# Point mutations in a minibinder against a Cu-Zn superoxide dismutase

The target is the superoxide dismutase [Cu-Zn] from an unclassified Paenibacillus; the sequence shown may be one domain of it.

Target sequence: MTTTRKLFLCLCLGWTCMGGFDFCVSAQALGNSNQKLALEIPLQNTTGSIIGRAHLSQTAEGVKIRVQAAGLSPGLHGIHFHEKGSCVGPDFTSAGAHFNPFGKQHGLANPLGYHSGDLPNLVVNSEGQANMEMVSKAITLQRDQPGSLIRPEGLSLIIHEQEDDLRTDPTGNSGNRVACGVVK

Starting design, a minibinder: MSREERRELARRLTRRYFRLRRAGADLADIMEVQQALWDLLQDDPEVRDYWNAHVEADYEEYQAAQ

Here is the predicted structure of the unmutated complex.
């Protein structure tokens, strides 16, 4: 029971208690639906070393993504969700293409865009460090929706070597994949 | 904020982005403008389409003003 005084509803014993017990359990499950859905994703580089993490949380404004990483070249880097939950180095081709459940082209600046997996460029300081927060309304952490990051096959979060130009299909000319983390 | 105000804001943010990039500004400032622009454009597809129709011209005006 815990917060829901779980021991209590036993009072409806007999058969109705058992049948009613079913909805009492549902009431407790509904109590849990108030919890924020969140994930932590370790990020590995091309040699398999952990260089950081991404924290994802569901908010009313969309999915908030906080990226903290080191050992990246200074400047802007494309960062995207990819369609497969597989981070096999050194090239990370195992992650597949950008997550694109709605059949769009790449890029916020593309009239035929954008991929649900598209994000603002990751900003890396002169010391090779990123500490950045982003919000996307094109994705969700809630299950059973086309834009859901929570899928049986998983997804990945990938940082690219170069800046995403935000318009060129299919990848924004963002270059090689330099970091990868599995979204389960 | 009205749709027309959001359209104007999107273009102002874009021009500020170009100025910051040319000036070699602090990446924190670039990050702030980039996120503001992203938030604005993902909220309203009509504003995004308007912005897409003008972003190339705004870039060319910025280049010509050098």
């Amino acid at each position: 029971m815990t917060t829901t005084r779980k021991l209590f509803l036993c009072l409806c014993l007999g058969w109705t208690c058992m049948g009613g017990f079913d909805f009492c359990v549902s009431a407790q499950a509904l109590g849990n639906s108030n919890q924020k859905l969140a994930l932590e994703i370790p990020l590995q580089n091309t040699t398999g070393s952990i260089i950081g993490r991404a924290h994802l949380s569901q908010t009313a404004e969309g999915v908030k993504i906080r990226v903290q990483a080191a050992g990246l070249s200074p400047g802007l880097h494309g960062i995207h969700f990819h369609e497969k939950g597989s981070c096999v180095g050194p090239d990370f081709t195992s992650a597949g293409a950008h997550f694109n459940p709605f059949g769009k082209q790449h890029g916020l600046a593309n009239p035929l865009g954008y991929h649900s997996g598209d994000l603002p460029n990751l900003v890396v300081n002169s010391e090779g460090q990123a500490n950045m927060e982003m919000v996307s309304k094109a994705i969700t952490l809630q299950r059973d929706q086309p834009g859901s990051l929570i899928r049986p096959e998983g997804l990945s979060l990938i940082i690219h070597e170069q800046e995403d130009d935000l318009r060129t299909d299919p990848t924004g000319n963002s270059g090689n994949r330099v970091a990868c983390g599995v979204v389960k | 904020m009205s749709r027309e105000e959001r359209r104007e804001l999107a273009r102002r943010l874009t021009r500020r982005y170009f100025r910051l990039r040319r000036a070699g500004a602090d990446l924190a400032d670039i990050m702030e403008v980039q996120q503001a622009l992203w938030d604005l454009l993902q909220d309203d597809p009509e504003v995004r389409d308007y912005w897409n129709a003008h972003v190339e011209a705004d870039y060319e005006e910025y280049q010509a003003a050098q």

All the structures and binding outcomes described here were computed; none was measured in an experiment.

1. The first mutation was Trp38Ile, in helix 2 of the binder. The new design ranked far lower than the starting design, which remained the best design so far. Trp38 had packed against the target's Leu108, Asp118, Leu119 and Pro120, whereas Ile38 was not placed confidently against anything. Isoleucine is also hydrophobic, but it is smaller and lacks an aromatic ring, so it probably could not cover the same surface.

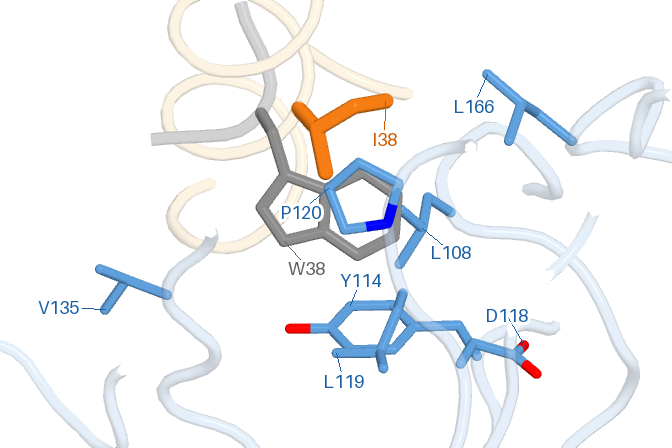
Trp38Ile, with the old side chain in gray, the new one in orange and target residues including Leu108, Leu119 and Pro120 in blue. Only one of the repeated predictions is pictured each time, with dashes for its possible hydrogen bonds; some don't hold up in repeat predictions, and the text doesn't count them.

2. Next came Arg21Ala, in helix 1. This design ranked far lower, and the mutation was dropped. Arg21 had formed a salt bridge with the target's Glu163. Alanine has no charge and almost no side chain, so the likely reason for the drop is that Glu163 was left without its partner.

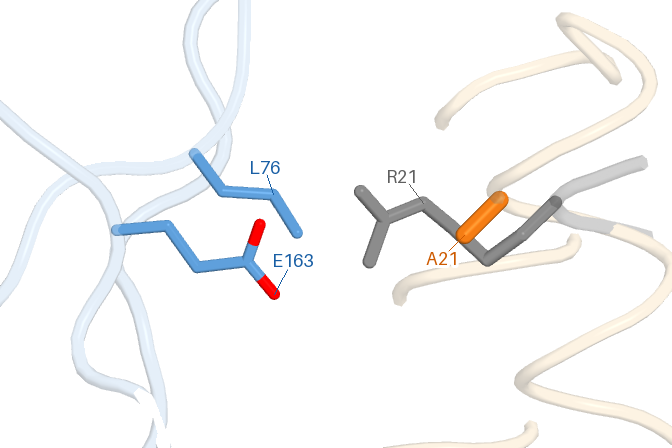
Arg21Ala, shown with the target's Leu76 and Glu163.

3. Val55Trp changed a residue in helix 3. The design ranked about level with the best design so far, which was kept. Val55 had made only slight contact with the target's Arg167; Trp55 packed against both Arg167 and Ala109. Elsewhere, the binder's Arg21 now also packed on the target's Leu76, and its Leu27 on Asn125. The contacts do not explain why this larger surface brought no predicted gain.

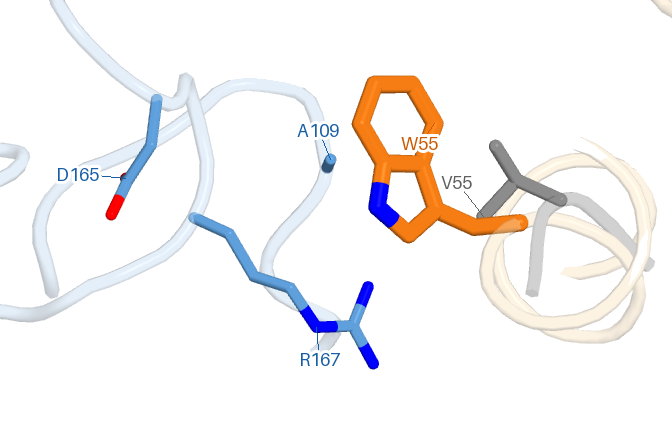
Val55Trp, shown with the target's Ala109, Asp165 and Arg167.

4. Gln34Leu was made in helix 2. It ranked lower, so Gln34 stayed. Glutamine had packed on the target's Pro120 and Asn121, and its side chain had hydrogen-bonded to the backbone of Asn121. Leu34 kept only faint contact with Leu76 and Asn121. Leucine is similar in size but cannot form hydrogen bonds through its side chain, which may account for the loss.

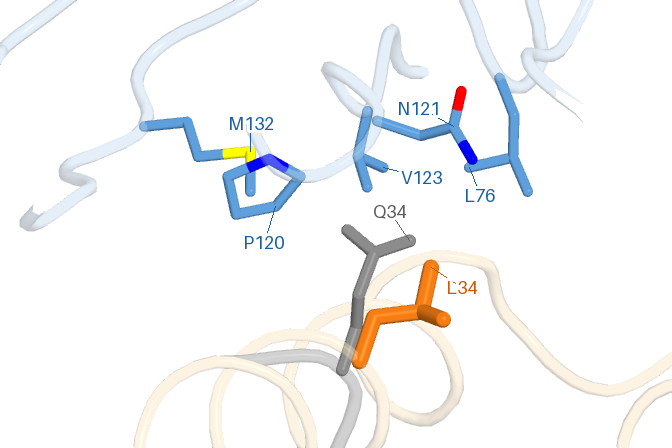
Gln34Leu, shown with target residues including Leu76, Pro120 and Asn121.

5. Arg21Leu returned to helix 1. Once again the design ranked far lower, and the best design so far did not change. The salt bridge to the target's Glu163 was gone, and Leu21 had no confidently modelled contact in its place. Leucine is much bulkier than alanine but equally uncharged, which suggests that bulk alone does not meet the need here.

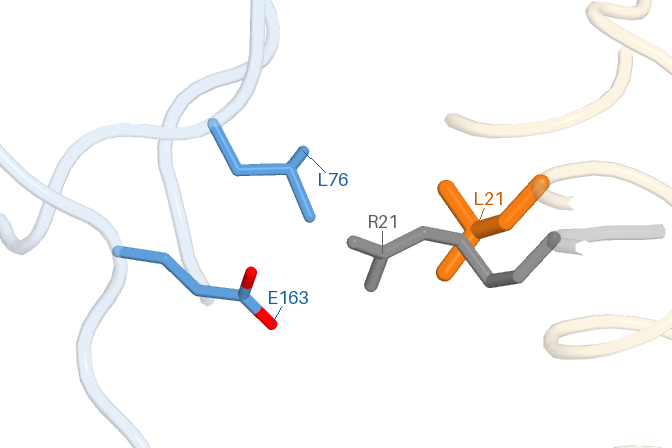
Arg21Leu, shown with the target's Leu76 and Glu163.

6. Gln35Arg, in helix 2, was the next mutation. The result was about level, and the mutation was not carried forward. Gln35 had lightly touched the target's Pro120, Glu133, Met134 and Val135, while Arg35 lightly touched Glu133 alone. The binder's Arg21 also gained packing on Leu76. Arginine and Glu133 carry opposite charges, but no salt bridge was modelled between them, and the contacts give no firm reason for the result.

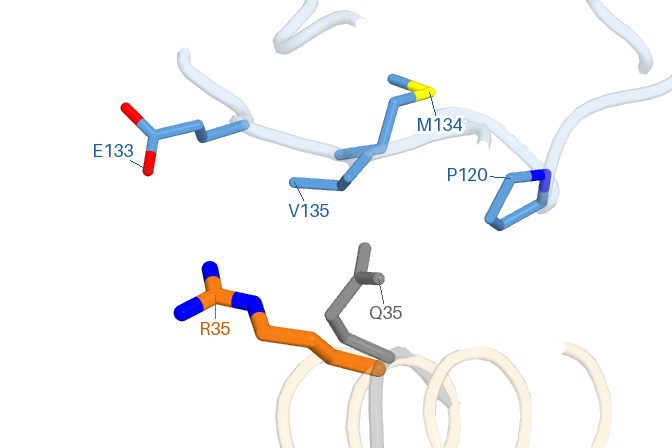
Gln35Arg, shown with the target's Pro120, Glu133, Met134 and Val135.

7. Arg21Tyr placed an aromatic residue at the same position in helix 1. The design ranked far lower, and Arg21 was retained. As before, the salt bridge with the target's Glu163 disappeared, and Tyr21 had no dependable contact of its own. Tyrosine offers a ring and a polar hydroxyl but no positive charge, and the missing charge is again the likeliest cause.

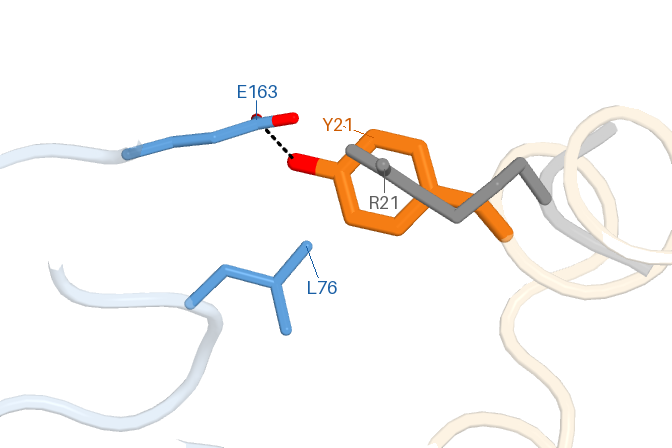
Arg21Tyr, shown with the target's Leu76 and Glu163.

8. Gln42Tyr altered the middle of the interface, in helix 2. It ranked lower and was set aside. The side chain of Gln42 had hydrogen-bonded to the backbone of the target's Val135 and Lys137 and had packed on Lys137. None of this was confidently modelled for Tyr42. Tyrosine is polar at its tip, but it is larger and has no amide group, so it was probably a poor substitute.

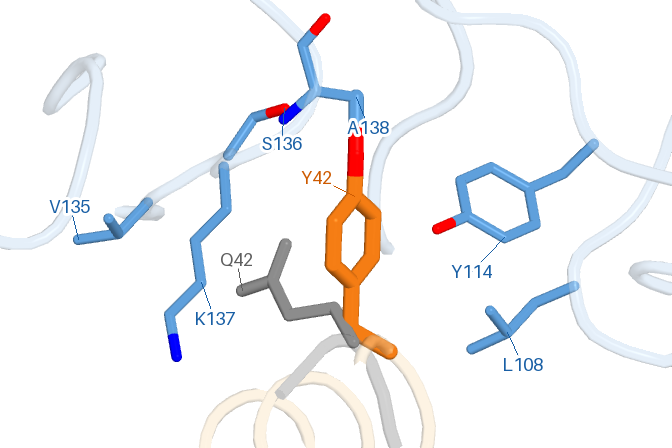
Gln42Tyr, shown with target residues including Val135, Ser136 and Lys137.

9. Met31Thr shortened a side chain in helix 2. The design ranked about level, and the best design so far stayed as it was. Met31 had packed on the target's Val123 and Met132; Thr31 kept Met132 but lost Val123. Threonine is smaller, which fits the reduced contact, and that contact seems to have mattered little to the predicted binding.

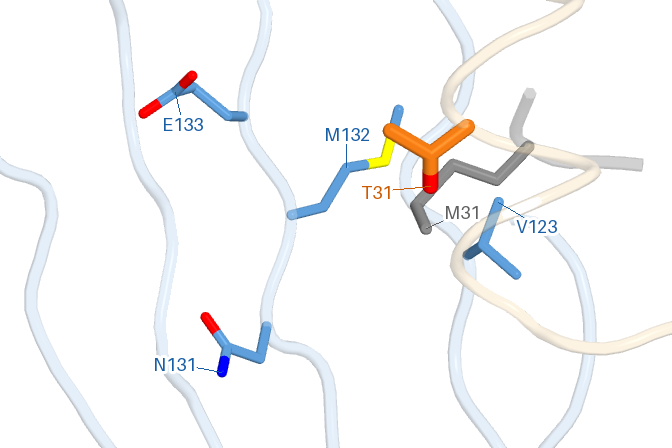
Met31Thr, shown with the target's Val123, Asn131, Met132 and Glu133.

10. Asn52Asp was made in helix 3. This design ranked lower, and Asn52 was kept. The asparagine side chain had hydrogen-bonded to the backbone of the target's Leu108 and had packed on Ala109 and Pro111, but Asp52 had no confident placement. The two residues are nearly the same size, so the new negative charge is the probable culprit.

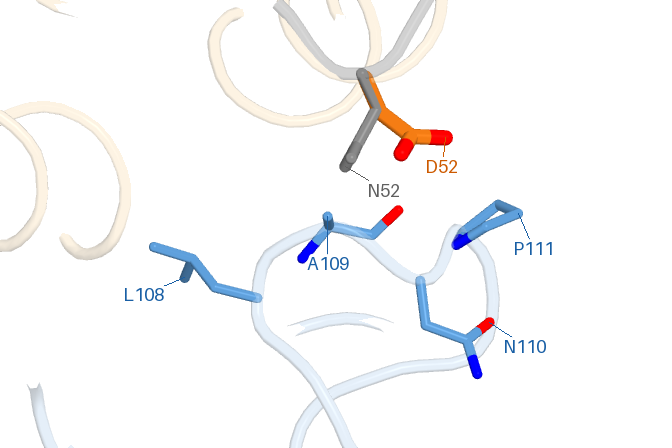
Asn52Asp, shown with the target's Leu108, Ala109, Asn110 and Pro111.

11. Asn52Arg tested the same position in helix 3. It ranked higher, so it was carried forward and became the best design so far. Arg52 kept the side-chain hydrogen bond to the backbone of the target's Leu108 and added others to the backbone of Asn110 and Gly113. It also packed on Asn110 as well as on Ala109 and Pro111. Arginine's longer, polar side chain probably let it reach more of this loop than asparagine could.

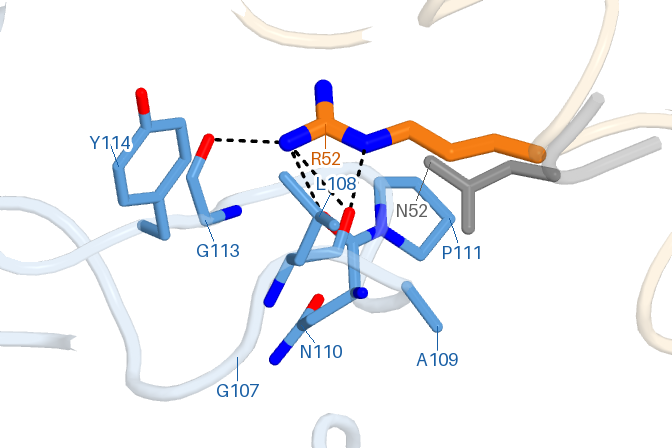
Asn52Arg, shown with target residues including Leu108, Asn110, Pro111 and Gly113.

12. Leu41Asp, in helix 2, was made in the design carrying Arg52. The outcome was a far lower rank, and Leu41 was restored. Leu41 had packed on the target's Leu108, while Asp41 had no confidently modelled contact. A charged side chain is a poor match for a hydrophobic neighbor, which is the likely reason for the drop.

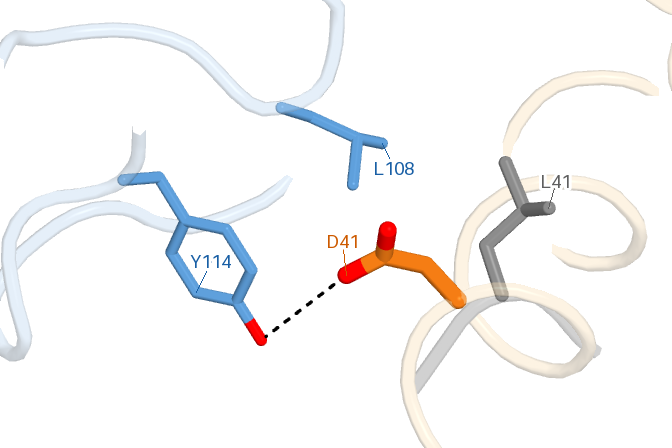
Leu41Asp, shown with the target's Leu108 and Tyr114.

13. Arg21Asn brought another uncharged residue to helix 1. The design ranked far lower and was not kept. The salt bridge with the target's Glu163 was lost, and Asn21 settled into no confident contact. Asparagine is polar, so polarity without a positive charge appears not to be enough at this position.

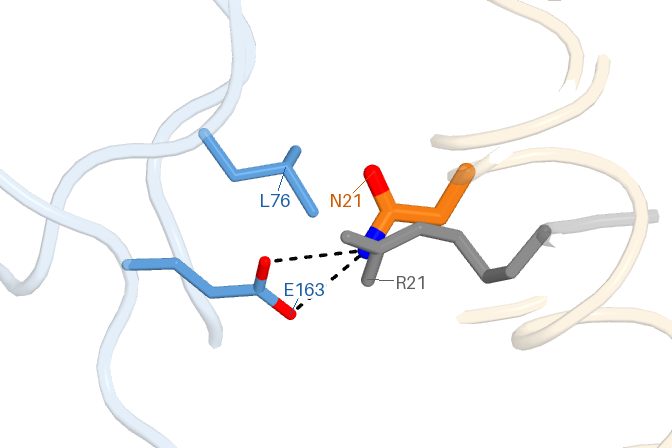
Arg21Asn, shown with the target's Leu76 and Glu163.

14. Gln34Leu was tried again in helix 2, this time alongside Arg52. It ranked lower, as it had in the earlier background, and Gln34 remained. The packing on the target's Pro120 and the hydrogen bond to the backbone of Asn121 were lost, leaving only a faint touch on Asn121. The repeat supports the same inference: a purely hydrophobic side chain does not replace glutamine here.

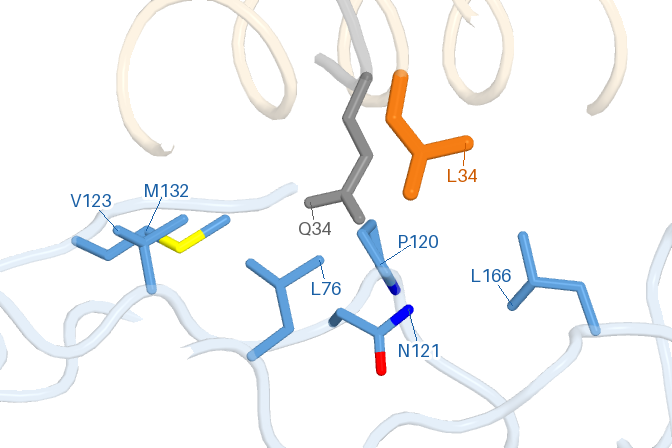
Gln34Leu in the Arg52 background, shown with target residues including Pro120, Asn121 and Val123.

15. Arg48Leu changed a residue in helix 3, one turn before Arg52. The design ranked higher and became the best design so far, now carrying Leu48 and Arg52 together. In the starting design, Arg48 had hydrogen-bonded to the backbone of the target's Leu108, Asn110 and Gly113. With Arg52 making those bonds, Arg48 had only packed on Tyr114. Leu48 packed on Leu108 instead, a plausible hydrophobic match. The binder's Gln35 also gained packing on Met132, and its Trp38 on Ser136.

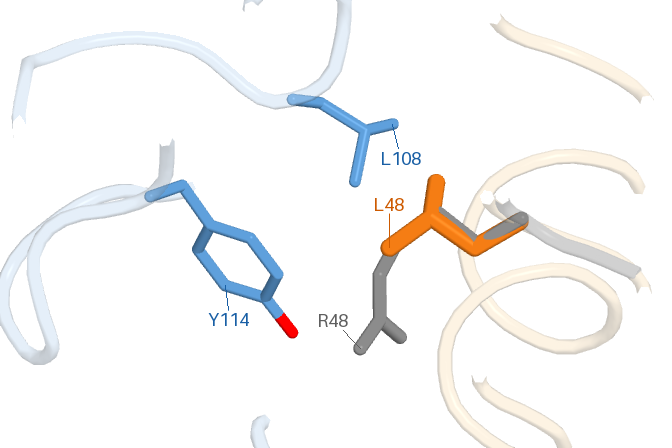
Arg48Leu, shown with the target's Leu108 and Tyr114.

16. Glu32Val was made in helix 2. The design ranked about level, and the mutation was not adopted. Neither Glu32 nor Val32 had a steady contact with the target, so a small effect is unsurprising even though a negative charge was replaced by a hydrophobic side chain.

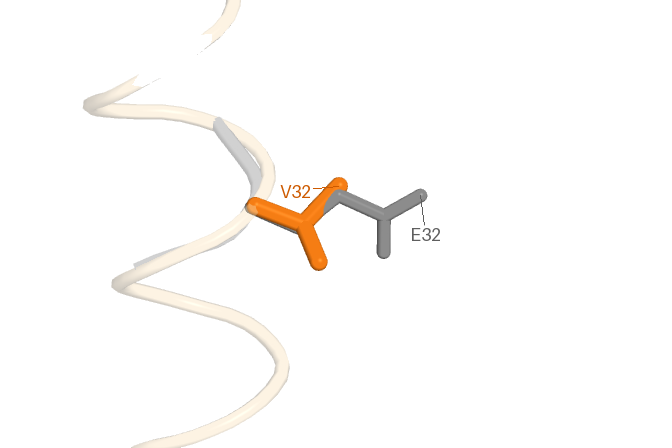
Glu32Val, with no target residue close enough to be drawn.

The best design overall was the one carrying Asn52Arg/Arg48Leu, which ranked far higher than the starting design in predicted binding.

Final design: MSREERRELARRLTRRYFRLRRAGADLADIMEVQQALWDLLQDDPEVLDYWRAHVEADYEEYQAAQ

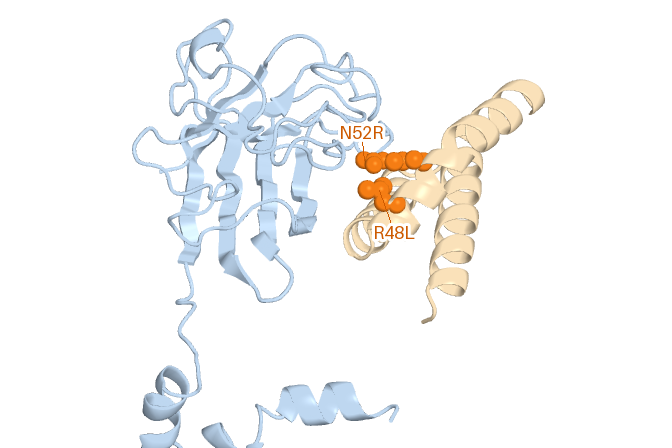
The whole final complex, with the target in pale blue, the binder in pale orange and the side chains that differ from the start as orange spheres.

Taken together, the predictions favor a binder that matches each part of this surface with a different kind of side chain. At position 21, they favor a positive charge facing the target's Glu163: alanine, leucine, tyrosine and asparagine all ranked far lower, though lysine was never tried. Around Leu108, they favor hydrophobic side chains. Trp38 and Leu41 look essential among the changes tested, and a smaller residue at 38 or an acidic one at 41 is best avoided.

Positions 34 and 42 favor glutamine, whose side chain hydrogen-bonds to exposed target backbone. Leucine at 34 ranked lower in two backgrounds, and tyrosine at 42 also ranked lower. Along the loop from Leu108 to Gly113, position 52 favors a long, polar arginine over asparagine, and aspartate should be avoided. Leucine at 48 was favored once Arg52 was present; whether it would help without Arg52 was not tested.

Positions 31, 32, 35 and 55 tolerated the single changes tried, with little predicted effect. The result at 55 is a useful caution: more modelled contact did not by itself bring a higher rank.